Researcher: The target is a bacterial PIN domain-containing protein: MSLILDAGALIAVERGDRDTAAVIEAARQQEQRVVFVPAGVVGQVWRGGGRQARLARLLHARGVVVEPLTDIGARAAGVLCGSAGTTDVVDASVVLAARRHRATVVSSDRGDLQILDPRLLLVDC

The starting design is an 81-residue minibinder: MTERERRRRRRRRLRREIERLSPRMRRAMEKMARQLRRSFDRQAGEPLSEETKAQLRSPADLIAVMLGEDAEEAWRQIDRA

This is the structural model for those sequences.
């Protein structure tokens, strides 16, 4: 089963949360499974200091894909925000990535994502 | 090959992959399967689009393999929704 990681999942990896790391590693070892990170989510958590070594290793790991936000993707995210009455384009891009990849989202803030899609498959971290 | 046979083949492959996991990774996957099971229970009894049914099938197999549940019954519940 492929995963989408939101900012809460990346923060959990950064702080060394073993359960989150284990779920991500288990998914990476499955055949034909990918861990996706929308690029906007990277922008929410990446600061470039020396304290992000775990996050750096995750983002460069085999089977982890950072997906850029294209113009088409950004417009789709804007439409979803408009429909839901929200403004967080990065959250919308997470939801759209989960739909495209038929993936489960690893998140620490399911409420915000459920506003955008109440049927979203979520795992709390 | 029938859809049922394809599902069985997928579950066998998934079971092999899970058997190769470390104990910590297996426990984390079981925890994840329990959370996904709660999502299924919340959606029980609601009409589901074909797109949503397709999204639920892979998690249903994971739940069945990880928790020792009847995957074919879970699939029937999804299909009937």
């Amino acid at each position: 089963m492929s995963l989408i990681l939101d900012a809460g999942a990346l923060i959990a990896v950064e702080r060394g949360d073993r359960d989150t790391a284990a779920v991500i590693e288990a998914a990476r070892q499955q055949e034909q499974r990918v861990v996706f990170v929308p690029a906007g989510v990277v922008g929410q958590v990446w600061r470039g200091g020396g304290r992000q070594a775990r996050l750096a290793r995750l983002l460069h790991a085999r089977g982890v894909v950072v997906e850029p936000l294209t113009d088409i993707g950004a417009r789709a995210a804007g439409v979803l925000c408009g429909s839901a009455g929200t403004t967080d384009v990065v959250d919308a891009s997470v939801v759209l990535a989960a739909r495209r990849h038929r993936a489960t989202v690893v998140s620490s803030d399911r409420g915000d994502l459920q506003i955008l899609d109440p049927r979203l498959l979520l795992v709390d971290c | 090959m029938t859809e049922r046979e394809r599902r069985r083949r997928r579950r066998r492959r998934l079971r092999r992959e899970i058997e190769r996991l470390s104990p910590r990774m297996r426990r984390a996957m079981e925890k994840m399967a329990r959370q996904l099971r709660r999502s299924f229970d919340r959606q029980a009894g609601e009409p589901l689009s074909e797109e949503t049914k397709a999204q639920l099938r892979s998690p249903a197999d994971l739940i069945a393999v990880m928790l020792g549940e009847d995957a074919e019954e879970a699939w029937r519940q999804i299909d009937r929704a």

How does it sit?

Modeller: The binder's second helix runs along target A22, V23 and A26 to a largely nonpolar patch around target M1 and V123. Its first helix meets target Q30 and E31, and its third lies against target M1, R102 and L121. All structures and binding effects here are computed and would need confirming by experiment.

Researcher: The first step changes E to R at position 17 and L to V at position 36. E17 touches target Q30 and hydrogen-bonds to the backbone of target E31, despite their like charges; L36 rests on target M1 and V123. Would you expect this to destabilise the complex?

Modeller: Yes, it is likely greatly destabilised, with no dependable pose. Arginine may forfeit the hydrogen bond and valine may be too short, but their effects cannot be separated.

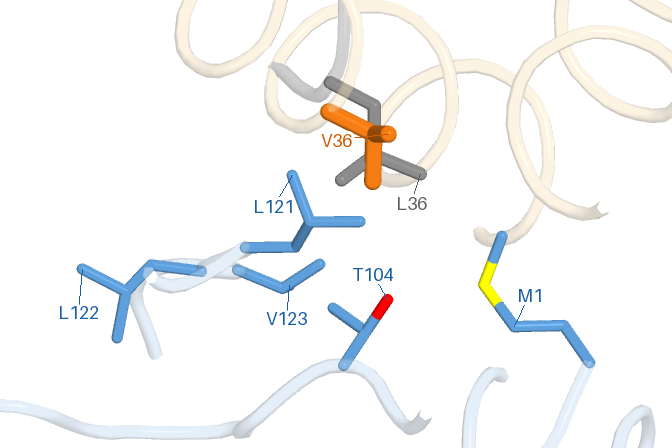
L to V at position 36 near target M1 and V123, with the old side chain gray, the new one orange and target residues blue. Dashes in these pictures mark polar contacts in a single prediction; the text counts only contacts that most of the models share.

Researcher: Explain what P to N at position 59 does to binding. The proline lies against target M1 and L121.

Modeller: It is predicted to impair binding. N59 keeps target M1 but loses L121, and new contacts from binder L36 to target T104 and binder E51 to target R99 do not compensate. A polar amide probably suits this greasy spot poorly.

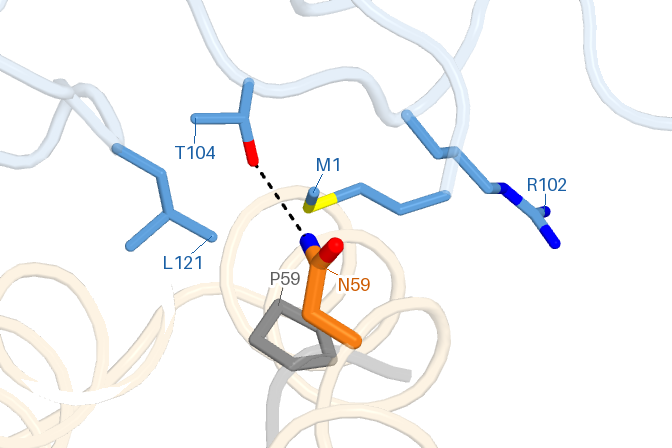
P to N at position 59, with target M1, R102, T104 and L121.

Researcher: Take A to P at position 28 with L to F at position 36. A28 sits on target A22 and V23, and L36 on target M1 and V123. Is binding less or more avid than the parent's, meaning the best design so far?

Modeller: Far less avid, by prediction, and the pose is uncertain. Proline lacks the backbone NH a helix needs, and phenylalanine may crowd the interface; either could be responsible.

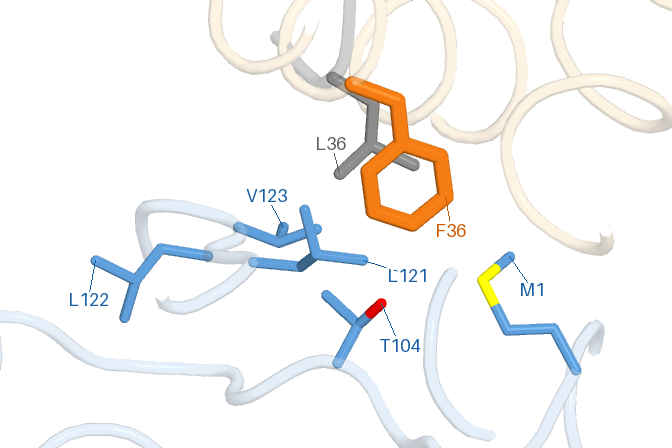
L to F at position 36, with target M1, T104, L121, L122 and V123.

Researcher: Q35 touches target V123 and D124, hydrogen-bonding to the latter's backbone. Would Q to E at position 35 strengthen the grip?

Modeller: No, the modelled grip weakens sharply, leaving no reliable placement. Glutamate keeps the shape but cannot donate a side-chain hydrogen bond, and it brings negative charge beside target D124. Both plausibly matter.

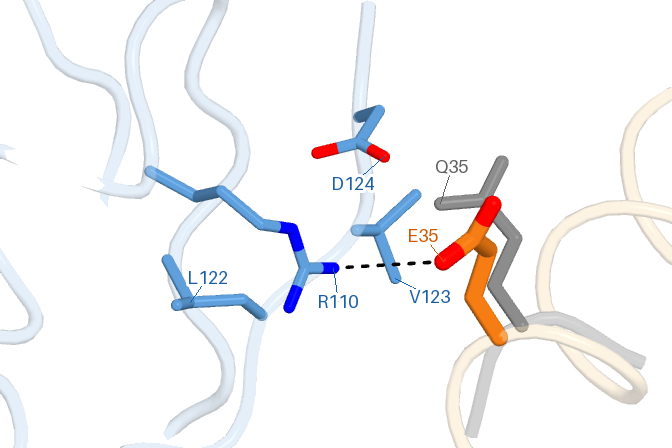
Q to E at position 35, with target R110, L122, V123 and D124.

Researcher: What happens with E to S at position 17, L to V at position 21 and P to A at position 59? The old residues meet target Q30 and E31, A26, and M1 and L121, respectively.

Modeller: Predicted binding deteriorates greatly, and no convincing pose emerges. Each substitution shrinks a contacting side chain, which may thin the packing, but none can be singled out.

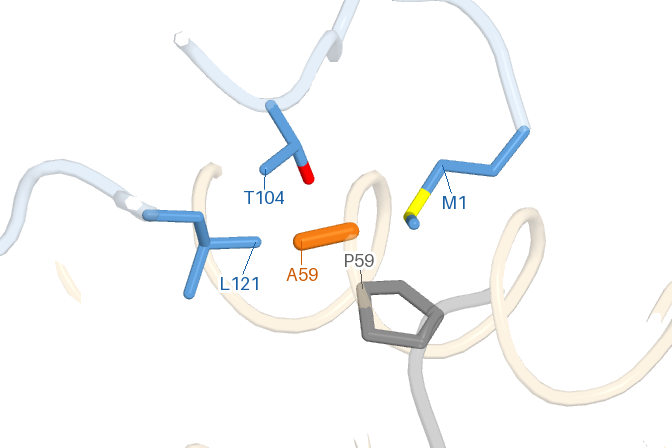
P to A at position 59, laid onto the parent's pose, with target M1, T104 and L121.

Researcher: M32 nestles against target M1 and V123. Would M to L at position 32 destabilise the complex?

Modeller: Yes, it is likely much less stable, with its arrangement unresolved. Both residues are hydrophobic, so shape is the probable issue: slender, flexible methionine may fit where branched leucine cannot.

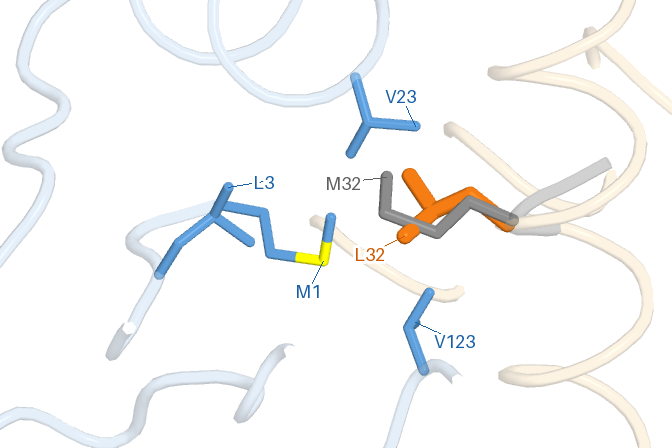
M to L at position 32, with target M1, L3, V23 and V123.

Researcher: Explain what L to Y at position 36 does, where leucine contacts target M1 and V123.

Modeller: It severely impairs computed binding, and the binder finds no clear seat. This substitution comes alone, suggesting that the site has little room for a large ring with a polar tip.

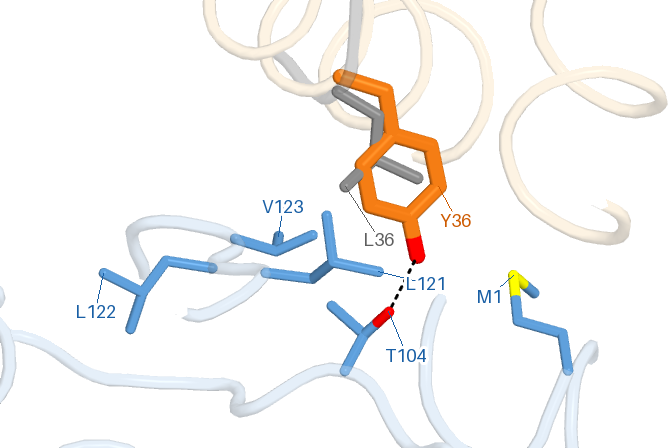
L to Y at position 36, with target M1, T104, L121, L122 and V123.

Researcher: Consider L to T at position 21, R to V at position 24 and Q to Y at position 35. L21 touches target A26; R24, target A22 and the like-charged R18; Q35, target V123 and D124. Less or more avid?

Modeller: Much less avid in the prediction, without a trustworthy pose. Losing glutamine's hydrogen bond could contribute, as could threonine and valine, which branch near the backbone and pack differently.

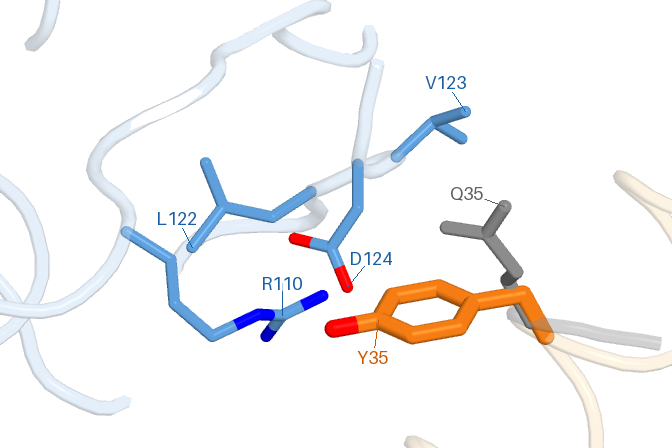
Q to Y at position 35, laid onto the parent's pose, with target R110, L122, V123 and D124.

Researcher: Would R to H at position 13, M to Y at position 29 and L to F at position 36 strengthen the grip? R13 grazes target E31, M29 rests on target A26, and L36 on target M1 and V123.

Modeller: No, the expected grip is far weaker and the docking unsettled. Rigid rings replacing both hydrophobic side chains may hold the second helix off the target, though the cause is not isolated.

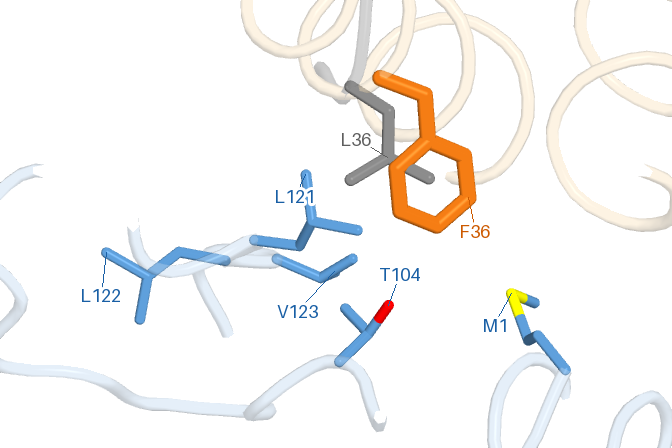
L to F at position 36, with target M1, T104, L121, L122 and V123.

Researcher: What happens with L to G at position 36, in place of the leucine against target M1 and V123?

Modeller: Modelled binding deteriorates drastically, and no pose is credible. Glycine removes the packing and tends to loosen helices. Together with tyrosine, it suggests this site needs a nonpolar side chain of about leucine's size.

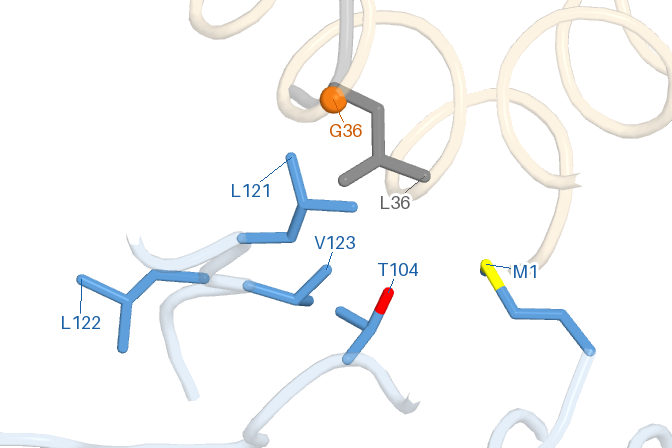
L to G at position 36, laid onto the parent's pose, with target M1, T104, L121, L122 and V123.

Researcher: Would K to N at position 31, L to N at position 36 and Q to E at position 55 destabilise the complex? K31 brushes target D19, L36 meets target M1 and V123, and Q55 leans on target R102.

Modeller: Yes, it is likely strongly destabilised, with no well-defined pose. Polar asparagine at position 36 is a reasonable suspect, but the other substitutions may share the cost.

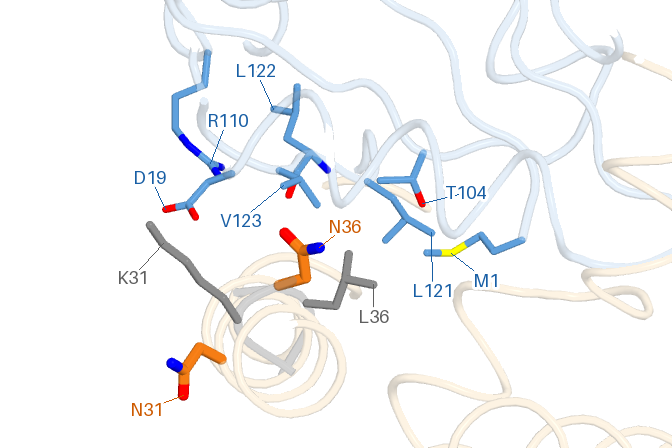
L to N at position 36 and K to N at position 31, laid onto the parent's pose, with target residues including M1, D19 and V123.

Researcher: Explain what S to Q at position 39 does. The serine has no consistent contact with the target.

Modeller: It is predicted to enhance binding, and this variant becomes the parent. Q39 hydrogen-bonds to the backbone of target L120 and L122 and lies against L121, while binder E46 gains contact with target R119. The longer side chain probably reaches backbone groups that serine cannot.

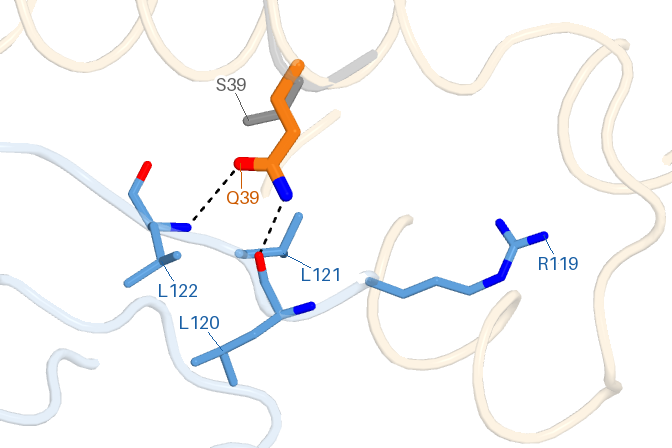
S to Q at position 39, with target R119, L120, L121 and L122.

Researcher: L62 touches target M1. With L to F at position 62, is binding less or more avid?

Modeller: About equally avid, as computed, so the parent stays. F62 still touches target M1, and binder E46 loses target R119. The ring apparently does much the same job as leucine.

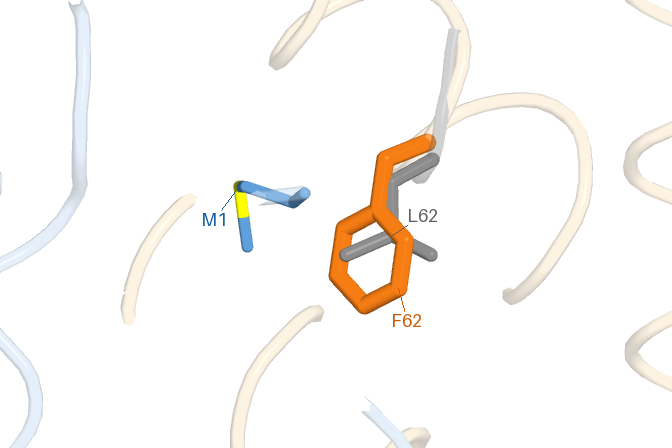
L to F at position 62, with target M1.

Researcher: Would M to Q at position 25 with T to E at position 52 strengthen the grip? M25 covers target A22, E25, A26 and Q29, while T52 only skims target R119.

Modeller: Yes, predicted binding strengthens, and both are carried forward. Q25 retains target A22 and E25. E52 lies along target R119 and forms a salt bridge with it, and binder E51 forms one with target R102. Charge pairing is a plausible explanation, though glutamine may also suit its partly polar surroundings.

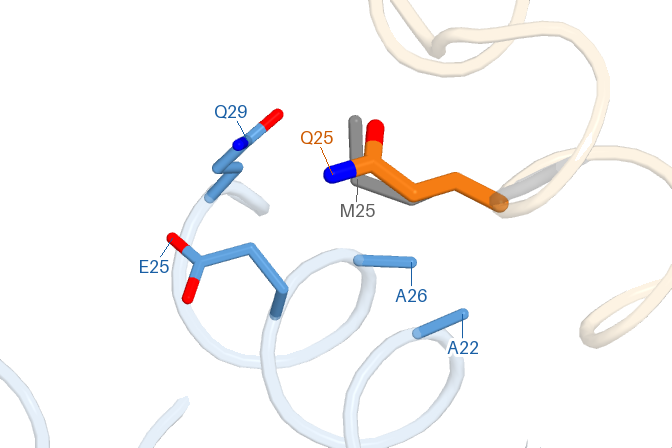
M to Q at position 25, with target A22, E25, A26 and Q29.

Researcher: What happens with E to L at position 52, Q to E at position 55 and L to Y at position 62? E52 pairs with target R119, Q55 touches target R102, and L62 target M1.

Modeller: Expected binding deteriorates greatly, so the parent stays. Each new residue touches the same partner, but leucine cannot form the salt bridge. Binder E51 also loses its bridge to target R102, and binder A28 its contact with target V23. Lost charge pairing may explain much of the drop, but no substitution is tested alone.

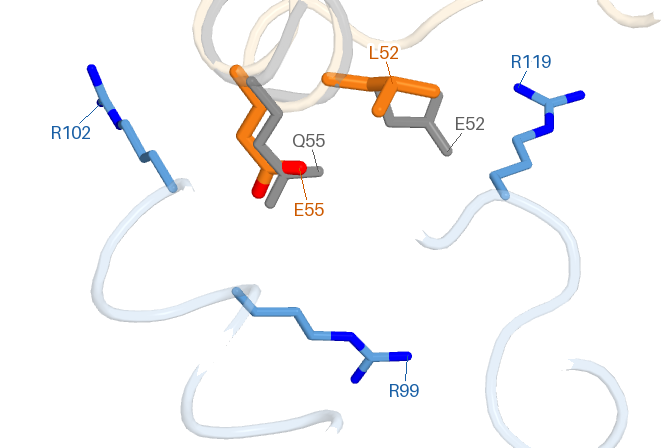
Q to E at position 55 and E to L at position 52, with target R99, R102 and R119.

Researcher: Would R to K at position 13, P to A at position 59 and L to F at position 62 destabilise the complex? In this parent, R13 forms a salt bridge with target E31, and P59 and L62 touch target M1.

Modeller: No, it is likely stabilised, and all are kept. K13 preserves the bridge and also packs against target E31, A59 just grazes target M1 and L121, and F62 stays on target M1. Binder M29, M32 and Q39 gain packing with target V23, L3 and L122, respectively. Binder A28 loses target V23, Q55 its packing on target R102, and Q39 its bond to target L120. The helices may settle differently, but the contacts do not pinpoint the gain.

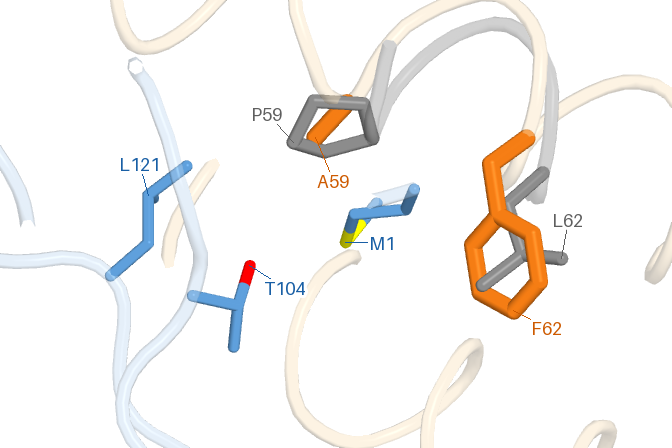
P to A at position 59 and L to F at position 62, with target M1, T104 and L121.

Researcher: Which design is best overall?

Modeller: That one, with K13, Q25, Q39, E52, A59 and F62. It has a confidently modelled interface and far better predicted binding than the start: MTERERRRRRRRKLRREIERLSPRQRRAMEKMARQLRRQFDRQAGEPLSEEEKAQLRSAADFIAVMLGEDAEEAWRQIDRA

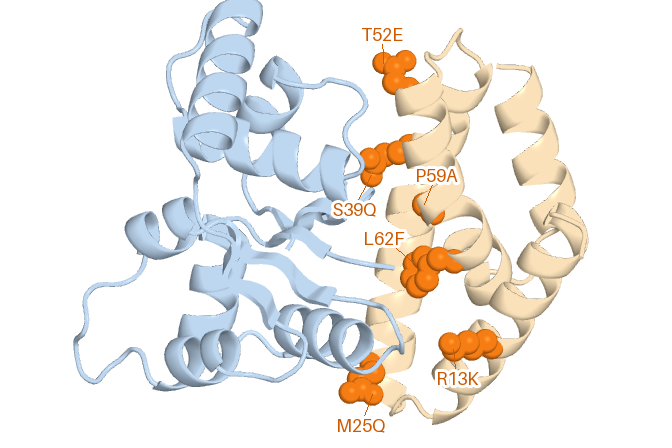
The final complex, with the target pale blue, the binder pale orange and side chains that differ from the start as orange spheres.

Researcher: What does this target want from a binder?

Modeller: The predictions favor a closely fitted hydrophobic centre, with binder M32 and L36 against target M1, T104 and V123. Beside it, they favor glutamines at binder positions 35 and 39, hydrogen-bonding to the backbone of target D124 and L122.

At the edges they favor complementary charges, though that evidence comes from combined substitutions: binder E46 and E52 with target R119, E51 with target R102, and K13 with target E31. Binder position 62 accepts leucine or phenylalanine, and position 59 accommodates proline or, in the final combination, alanine.

The substitutions to avoid are leucine at binder position 32, glutamate at 35, tyrosine or glycine at 36, and asparagine at 59, each of which lowers predicted binding on its own.